Substitutions in a minibinder against YbeY

The target is the bacterial endoribonuclease YbeY: MLSISVVNLNLNLDKKINILYEKIKEKRELDGKEVNGDISIIFVDKDHMNKLNLEYRNHDKPTDVLTFVLNKDTFEGEIYICTSACNEEDLEKWTLNRVIHGFLHMDDCHHSTEEETVINEKRHNALFREIS

The starting binder is: GLEELERRLDRVFDSALRAIESGEFDRAVAVYYFDRLARIARRLDAEGLARSIARAKLAVQYAKSLRDARRFFRFTLQRRYRRFRRAFRRRRR

Modelled complex:
Amino acid sequence: MLSISVVNLNLNLDKKINILYEKIKEKRELDGKEVNGDISIIFVDKDHMNKLNLEYRNHDKPTDVLTFVLNKDTFEGEIYICTSACNEEDLEKWTLNRVIHGFLHMDDCHHSTEEETVINEKRHNALFREIS
Amino acid sequence: GLEELERRLDRVFDSALRAIESGEFDRAVAVYYFDRLARIARRLDAEGLARSIARAKLAVQYAKSLRDARRFFRFTLQRRYRRFRRAFRRRRR
């Protein structure tokens, strides 16, 4: 079950984010994985993101997305997105790319090798095409 | 025991939902209930759930308006009840 919390942002992205979620659900089902967990997407400002970074990641560096996996077997977790970190003209596109990044992180997509990075990039681009 | 803790959980959730509907809601009310829920999660040895509630507590304090804080609190209660129920089932085994 997907839920979106808008703390500091007024973007109408619910439909597109639901499409992304359903595509990942479909792939997990084809792979025999559970999909009955809850995902929260929370939009935050820079001060809030900095506090999360200090408390939960042991870094005092700005970031634009943080993902907390609560249960990877059930696709359950939290994705925090700092939209004020956007340095691009198209805020909607920028934001949706961060949502995809968070979803793929929760779907256990790794990019620690060159091969994994290519696979992750292709998956990302394919998902973005579904909502373009 | 576990049965008493479960009754306490249900009372906390019922009371929190009533606070939302009463019109007396503010951020301090949300913090109060999140603190109580976090304590229950820790007694269930559900540290991941306790940390999730702590992050929700932080988020409600950062909300730009009371309306956003109320929506976020209600949303969080709805999503976290199922995780608490799963934690109780795990402990009963």
């Amino acid at each position: 079950m997907l839920s979106i919390s808008v703390v500091n942002l007024n973007l109408n992205l619910d439909k597109k984010i639901n499409i992304l979620y359903e595509k990942i659900k479909e792939k997990r089902e084809l792979d025999g994985k559970e999909v009955n967990g809850d995902i929260s997407i929370i939009f935050v400002d820079k001060d809030h993101m900095n506090k999360l970074n200090l408390e939960y990641r042991n870094h005092d560096k700005p970031t634009d997305v943080l993902t907390f996996v609560l249960n990877k077997d059930t696709f359950e977790g939290e994705i925090y997105i700092c939209t004020s970190a956007c340095n691009e003209e198209d805020l909607e596109k920028w934001t949706l790319n961060r949502v995809i990044h968070g979803f793929l992180h929760m779907d256990d997509c790794h990019h620690s090798t060159e091969e994994e990075t290519v696979i992750n990039e292709k998956r990302h681009n394919a998902l973005f095409r579904e909502i373009s | 025991g576990l049965e008493e803790l479960e009754r306490r959980l249900d009372r906390v959730f019922d009371s929190a939902l009533r606070a939302i509907e009463s019109g007396e809601f503010d951020r301090a009310v949300a913090v109060y209930y999140f603190d109580r829920l976090a304590r229950i999660a820790r007694r269930l040895d559900a540290e991941g759930l306790a940390r999730s509630i702590a992050r929700a507590k932080l988020a409600v304090q950062y909300a730009k308006s009371l309306r956003d804080a109320r929506r976020f609190f209600r949303f969080t209660l709805q999503r976290r009840y199922r995780r608490f129920r799963r934690a109780f089932r795990r402990r009963r085994r």

All structures and binding effects here are model predictions, and experiments might show something different.

The first variant changes the binder's Arg55 to Met and Tyr62 to Thr, both in helix 3. Predicted affinity is far lower than for the starting design, which remains the reference. Arg55 lies against the target's Leu52, Tyr56, Phe68 and Tyr80 and forms a salt bridge with Glu78, while Tyr62 rests on the target's Asp47 and His48. The variant cannot be placed reliably, and either the lost charge or the lost ring could be responsible.

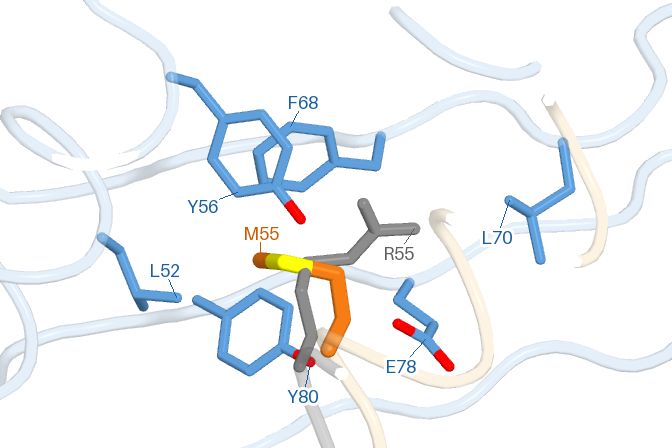
Arg55 to Met near Leu52, Tyr56, Phe68, Glu78 and Tyr80, with the old side chain gray, the new one orange and target residues blue. Throughout, dashed lines are the polar contacts of just the one model drawn; some don't hold up in repeat predictions, and the text doesn't count them.

Changing Arg82 to Lys, in helix 4, leaves predicted affinity about the same, and the reference stands. Arginine hydrogen-bonds to the backbone of the target's Asn36 and pairs with Asp38, whereas lysine only grazes Met1. The binder's Arg79 picks up a salt bridge to Asp38, which may compensate.

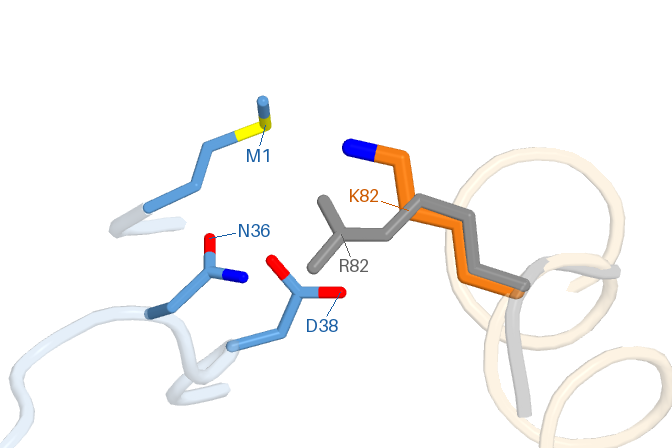
Arg82 to Lys, with the target's Met1, Asn36 and Asp38.

One turn or less along helix 4, Arg83 to Ser is expected to help, and this variant becomes the reference. Serine trades contact with the target's Leu70 and a salt bridge to Glu76 for a hydrogen bond to Glu76. Meanwhile, the binder's Arg80 gains a salt bridge to the target's Glu76, Arg86 gains one to Asp38, and Tyr62 reaches Lys51. A small polar residue may give the neighboring arginines room to find acidic partners.

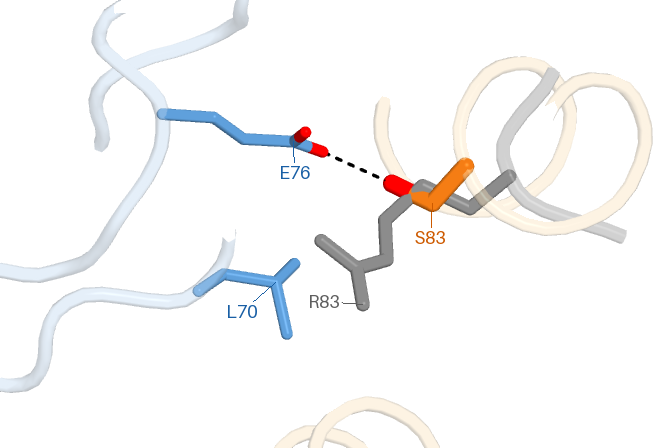
Arg83 to Ser, with the target's Leu70 and Glu76.

For Arg67 to Glu, in helix 4, the predicted effect is negative. Neither residue makes lasting contact with the target, so the cause is unclear. The binder's Phe75 gains contacts, but Arg79 loses the target's Asp38 and Arg80 loses Glu76, suggesting an indirect effect of the charge reversal.

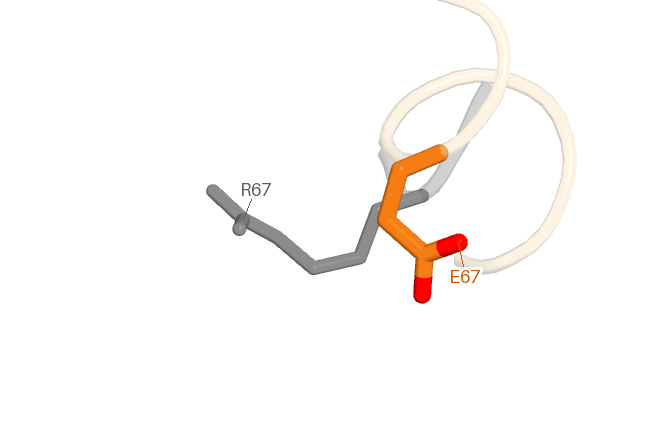
Arg67 to Glu, with no target residue close enough to draw.

Combining Phe72 to Ile with Ser83 to Trp, both in helix 4, is expected to hurt. Phenylalanine covers the target's strand residues Ser5 and Ile42, while isoleucine meets Val7 instead. Tryptophan leans on the target's Leu70 but gives up the Glu76 hydrogen bond, and the salt bridges that arrived with Ser83 disappear. Either substitution could account for the decline.

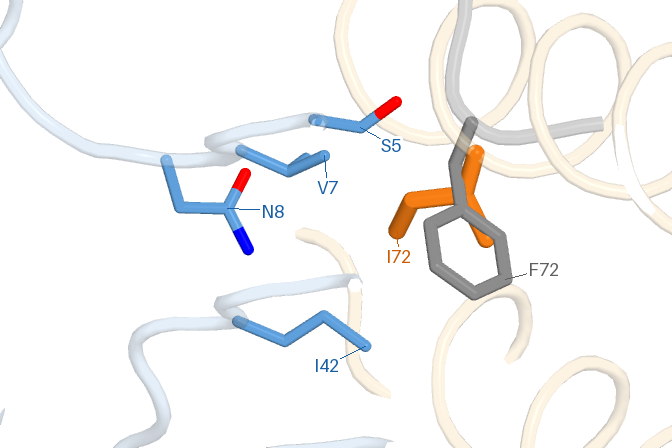
Phe72 to Ile, with the target's Ser5, Val7, Asn8 and Ile42.

With Tyr62 to Arg alone, predicted affinity is much lower. Tyrosine lies against Asp47, His48 and Lys51 on a target helix, and the variant has no dependable bound arrangement. Although arginine could in principle pair with Asp47, this patch seems to suit a neutral ring better.

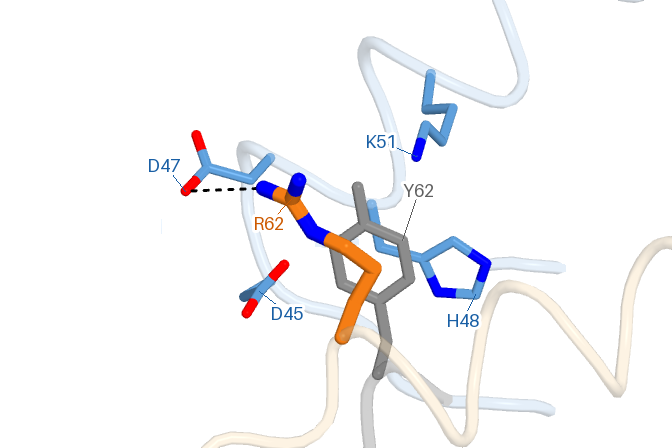
Tyr62 to Arg, with the target's Asp45, Asp47, His48 and Lys51.

The next variant changes Arg79 to Lys and Ser83 to Lys in helix 4, with a strongly negative predicted effect. Arg79's hydrogen bonds to the target's Ser3 and Ser40 vanish. Lys79 pairs with the target's Asp38 and Lys83 with Glu76, while the binder's Arg86 and Arg80 lose their bridges to those same acids. The new salt bridges may simply displace existing ones, though that hardly explains so large a drop.

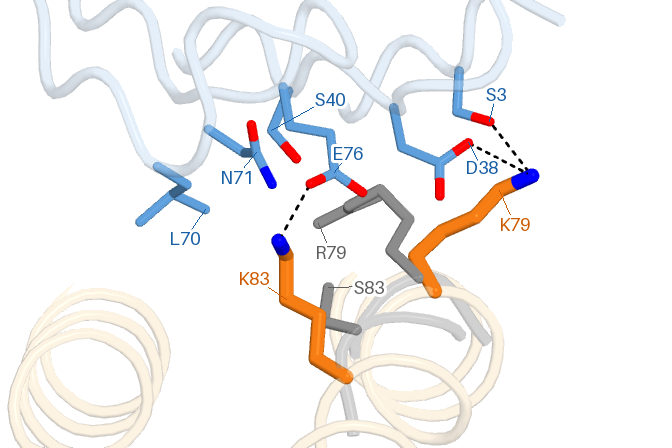
Arg79 to Lys and Ser83 to Lys, with the target's Ser3, Asp38, Ser40 and Glu76.

Ala54 to Gln, in helix 3, makes no appreciable difference to predicted affinity and is not kept. Both residues merely brush the target's Tyr56, so the longer side chain apparently finds nothing useful to do.

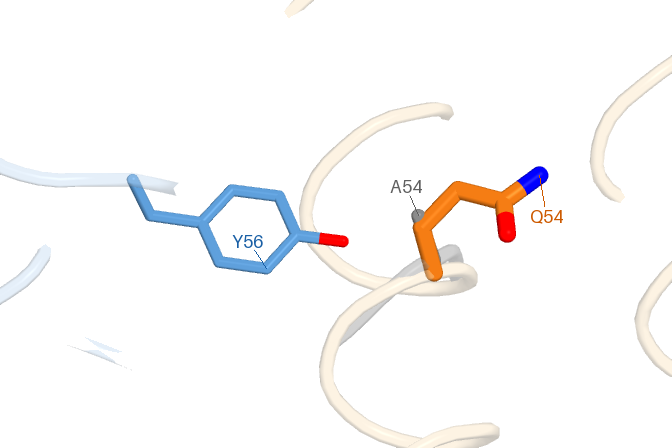
Ala54 to Gln, with the target's Tyr56.

Also in helix 3, Gly48 to Tyr together with Ala59 to His gives lower predicted affinity. Both original residues scarcely reach the target. The tyrosine now rests on the target's Leu70 and the histidine hydrogen-bonds to its His48, but the binder's Phe72 loses contact with Ser5. The added bulk may shift the binder, and extra contacts do not guarantee a better fit.

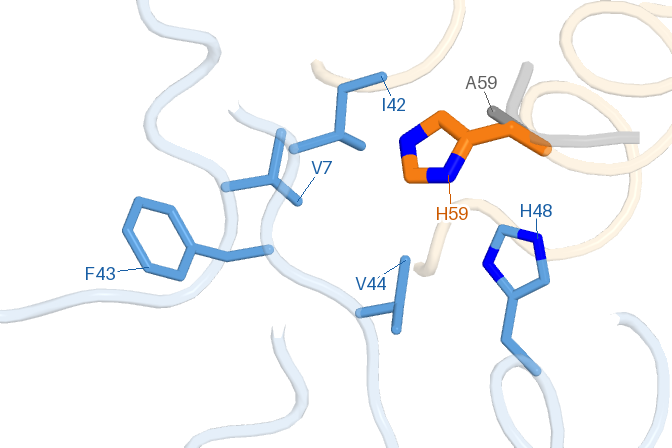
Ala59 to His, with the target's Val7, Ile42, Val44 and His48.

Tyr62 to Pro with Arg79 to Pro is expected to hurt greatly. The model finds no convincing complex once the ring beside the target's His48 and the arginine at its Ser3, Asp38 and Ser40 are gone. Proline can distort helices, but both earlier variants lacking Tyr62 fared similarly, so this says little about position 79.

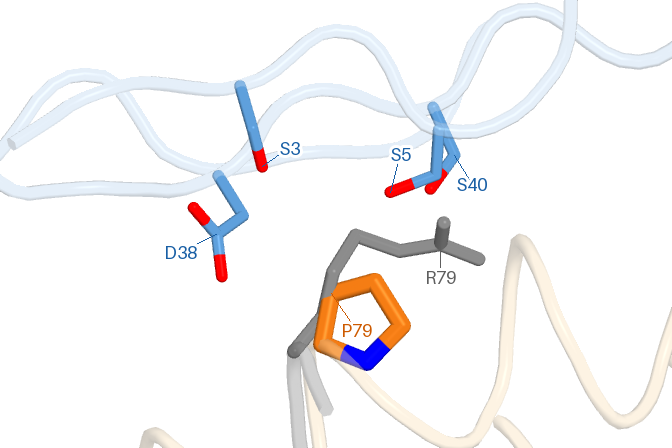
Arg79 to Pro, with the target's Ser3, Ser5, Asp38 and Ser40.

After Arg55 to Lys, predicted affinity is far lower, and the binding geometry becomes uncertain. Charge alone therefore seems insufficient. Arginine's longer reach and flat guanidinium group probably let it lie among the target's Tyr56, Phe68 and Tyr80 while pairing with Glu78.

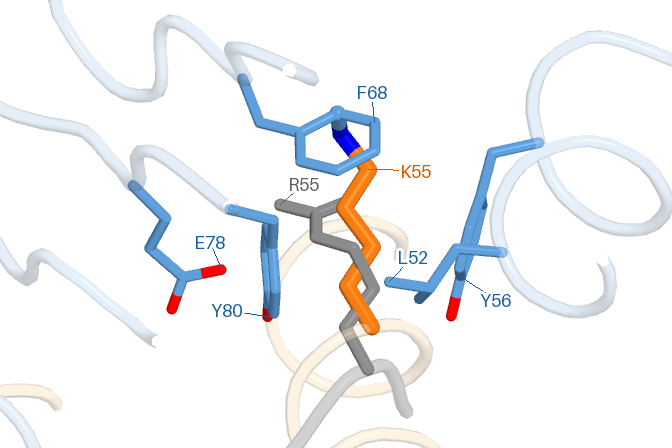
Arg55 to Lys, with the target's Leu52, Tyr56, Phe68, Glu78 and Tyr80.

The predicted effect of Arg55 to Tyr with Arg82 to Ala is strongly negative, and no reliable complex emerges. Neither new residue can replace the salt bridges to the target's Glu78 and Asp38. The result fits a need for Arg55, although Ala82 may contribute.

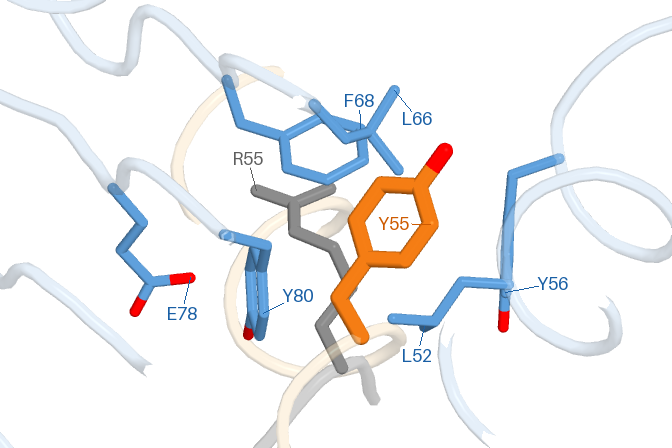
Arg55 to Tyr, with the target's Leu52, Tyr56, Phe68, Glu78 and Tyr80.

Pairing Phe75 to Ala with Arg79 to Pro, in helix 4, gives higher predicted affinity, and both substitutions enter the reference alongside Ser83. Position 75 only skims the target's first strand before and after. Proline keeps contact with the target's Asp38 but drops the hydrogen bonds to Ser3 and Ser40, and the binder's Arg80 loses Glu76. These contacts do not explain the gain. Smaller residues may let the helix settle better, but neither substitution can be credited alone.

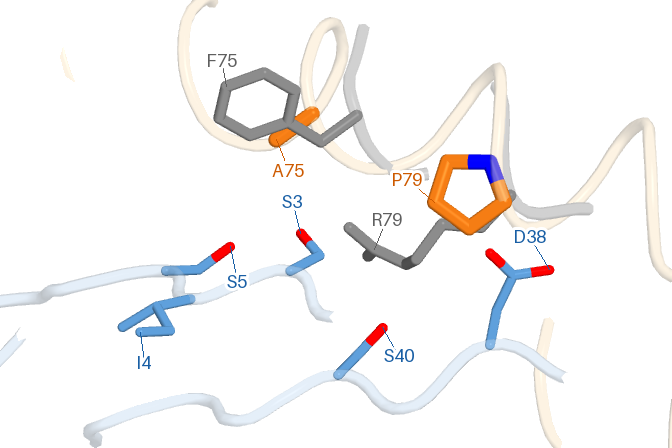
Phe75 to Ala and Arg79 to Pro, with the target's Ser3, Ile4, Ser5, Asp38 and Ser40.

Against this new reference, Ala75 to Ser plus Arg86 to His is expected to hurt. Serine adds a hydrogen bond to the target's Ser5, but histidine, shorter and mostly uncharged, only grazes the target's Thr74. Losing Arg86's salt bridges to Asp38 and Glu76 plausibly outweighs the new bond.

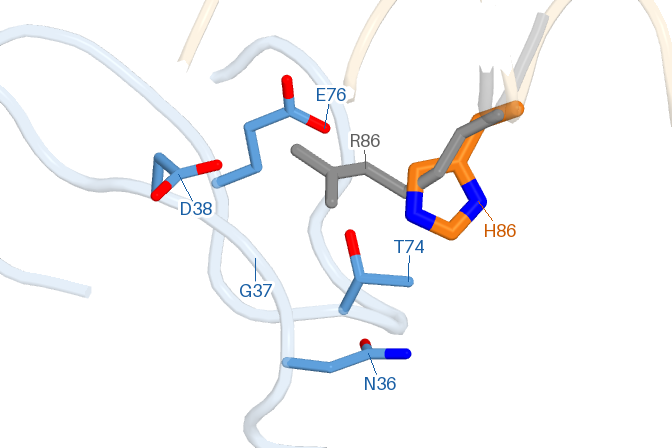
Arg86 to His, with the target's Asp38, Thr74 and Glu76.

When Leu58 to Ile, in helix 3, accompanies Phe72 to Ile, predicted affinity is much lower. Leucine fits against the target's His48, Lys51 and Leu52, whereas isoleucine, branching nearer the backbone, retains only Lys51. The binder's Ile72 again meets Val7 in place of Ser5 and Ile42. Poorer packing at either site, or both, is a likely cause.

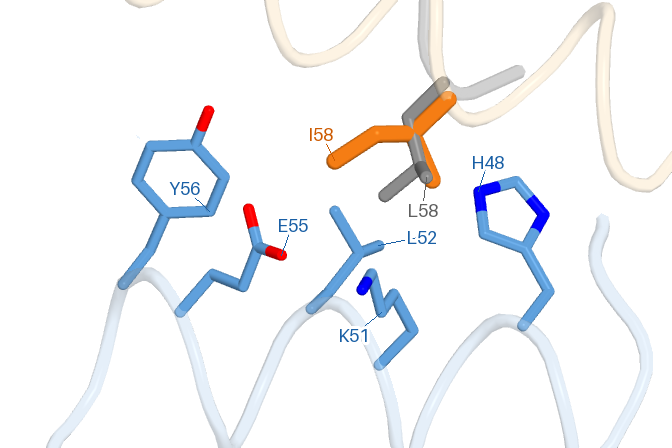
Leu58 to Ile, with the target's His48, Lys51 and Leu52.

Leu58 to Ile with Tyr62 to Arg has a large negative predicted effect. Both residues that cover the target's His48 and Lys51 are replaced, and the binder cannot be positioned with confidence. Arg62 alone was already very costly, so the isoleucine's share is unknown.

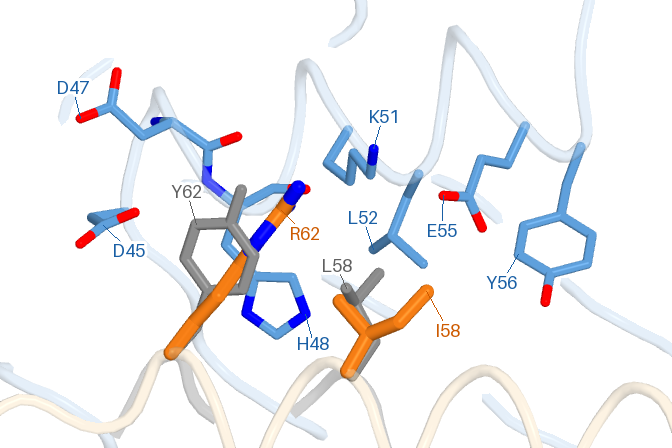
Leu58 to Ile and Tyr62 to Arg, laid onto the earlier design's pose, with the target's Asp47, His48, Lys51 and Leu52.

Tyr62 to Arg by itself, now on the reference carrying Ala75 and Pro79, is expected to hurt badly. The bound arrangement is again uncertain, suggesting that the helix 4 changes have not relieved the need for tyrosine against the target's Asp47, His48 and Lys51.

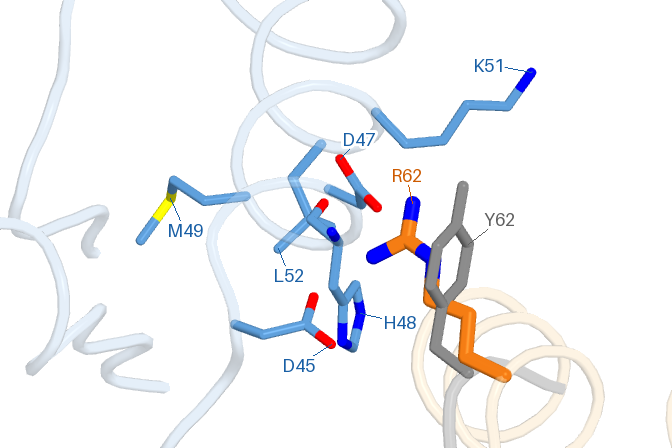
Tyr62 to Arg, laid onto the earlier design's pose, with the target's Asp47, His48 and Lys51.

For Arg82 to Met, predicted affinity is far lower. Neutral methionine cannot keep the salt bridge and hardly reaches the target's Asp38. The binder's Pro79 also loses Asp38, and its Lys64 loses the target's Asn8. Lysine may have been tolerated earlier because it kept the charge, or because Arg79 was there to take over.

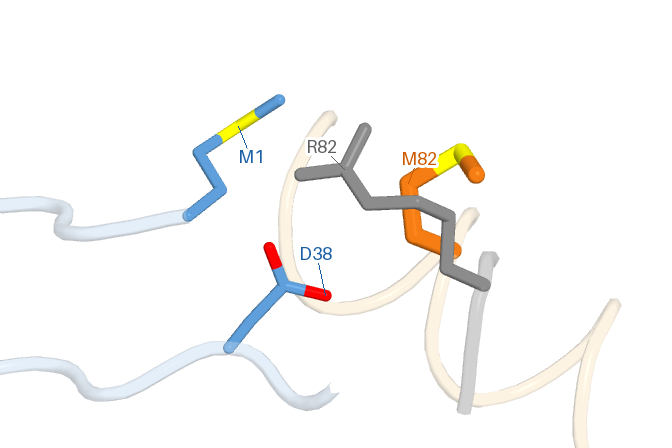
Arg82 to Met, with the target's Met1 and Asp38.

The best design overall carries Phe75 to Ala, Arg79 to Pro and Arg83 to Ser. Its predicted affinity is far higher than the starting binder's, and its interface is modelled with confidence.

Its sequence is: GLEELERRLDRVFDSALRAIESGEFDRAVAVYYFDRLARIARRLDAEGLARSIARAKLAVQYAKSLRDARRFFRATLQPRYRSFRRAFRRRRR

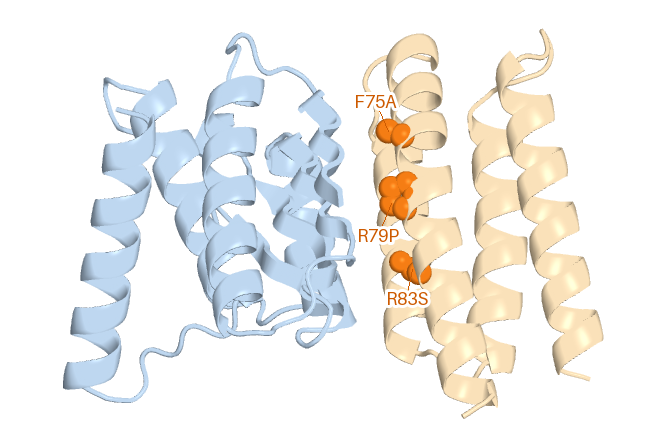
The final complex, with the target pale blue, the binder pale orange and the side chains that differ from the start as orange spheres.

On helix 3, the predictions favor arginine at binder position 55, among the target's aromatic residues and paired with Glu78, and tyrosine at 62 against Asp47, His48 and Lys51. Every variant replacing either fares much worse. Leu58 and, on helix 4, Phe72 also seem worth keeping for their packing, though they were changed only in combinations. Ser52 and Lys64 contact the target but remain untested.

On helix 4, the predictions favor Arg80, Arg82 and Arg86 facing the target's acidic Glu78, Asp38 and Glu76, although Arg80 was never varied. They also favor a small polar serine at 83 and the compact pair of Ala75 and Pro79. They argue against neutral replacements for Arg82 or Arg86, glutamate at 67, lysines together at 79 and 83, and added bulk at both 48 and 59.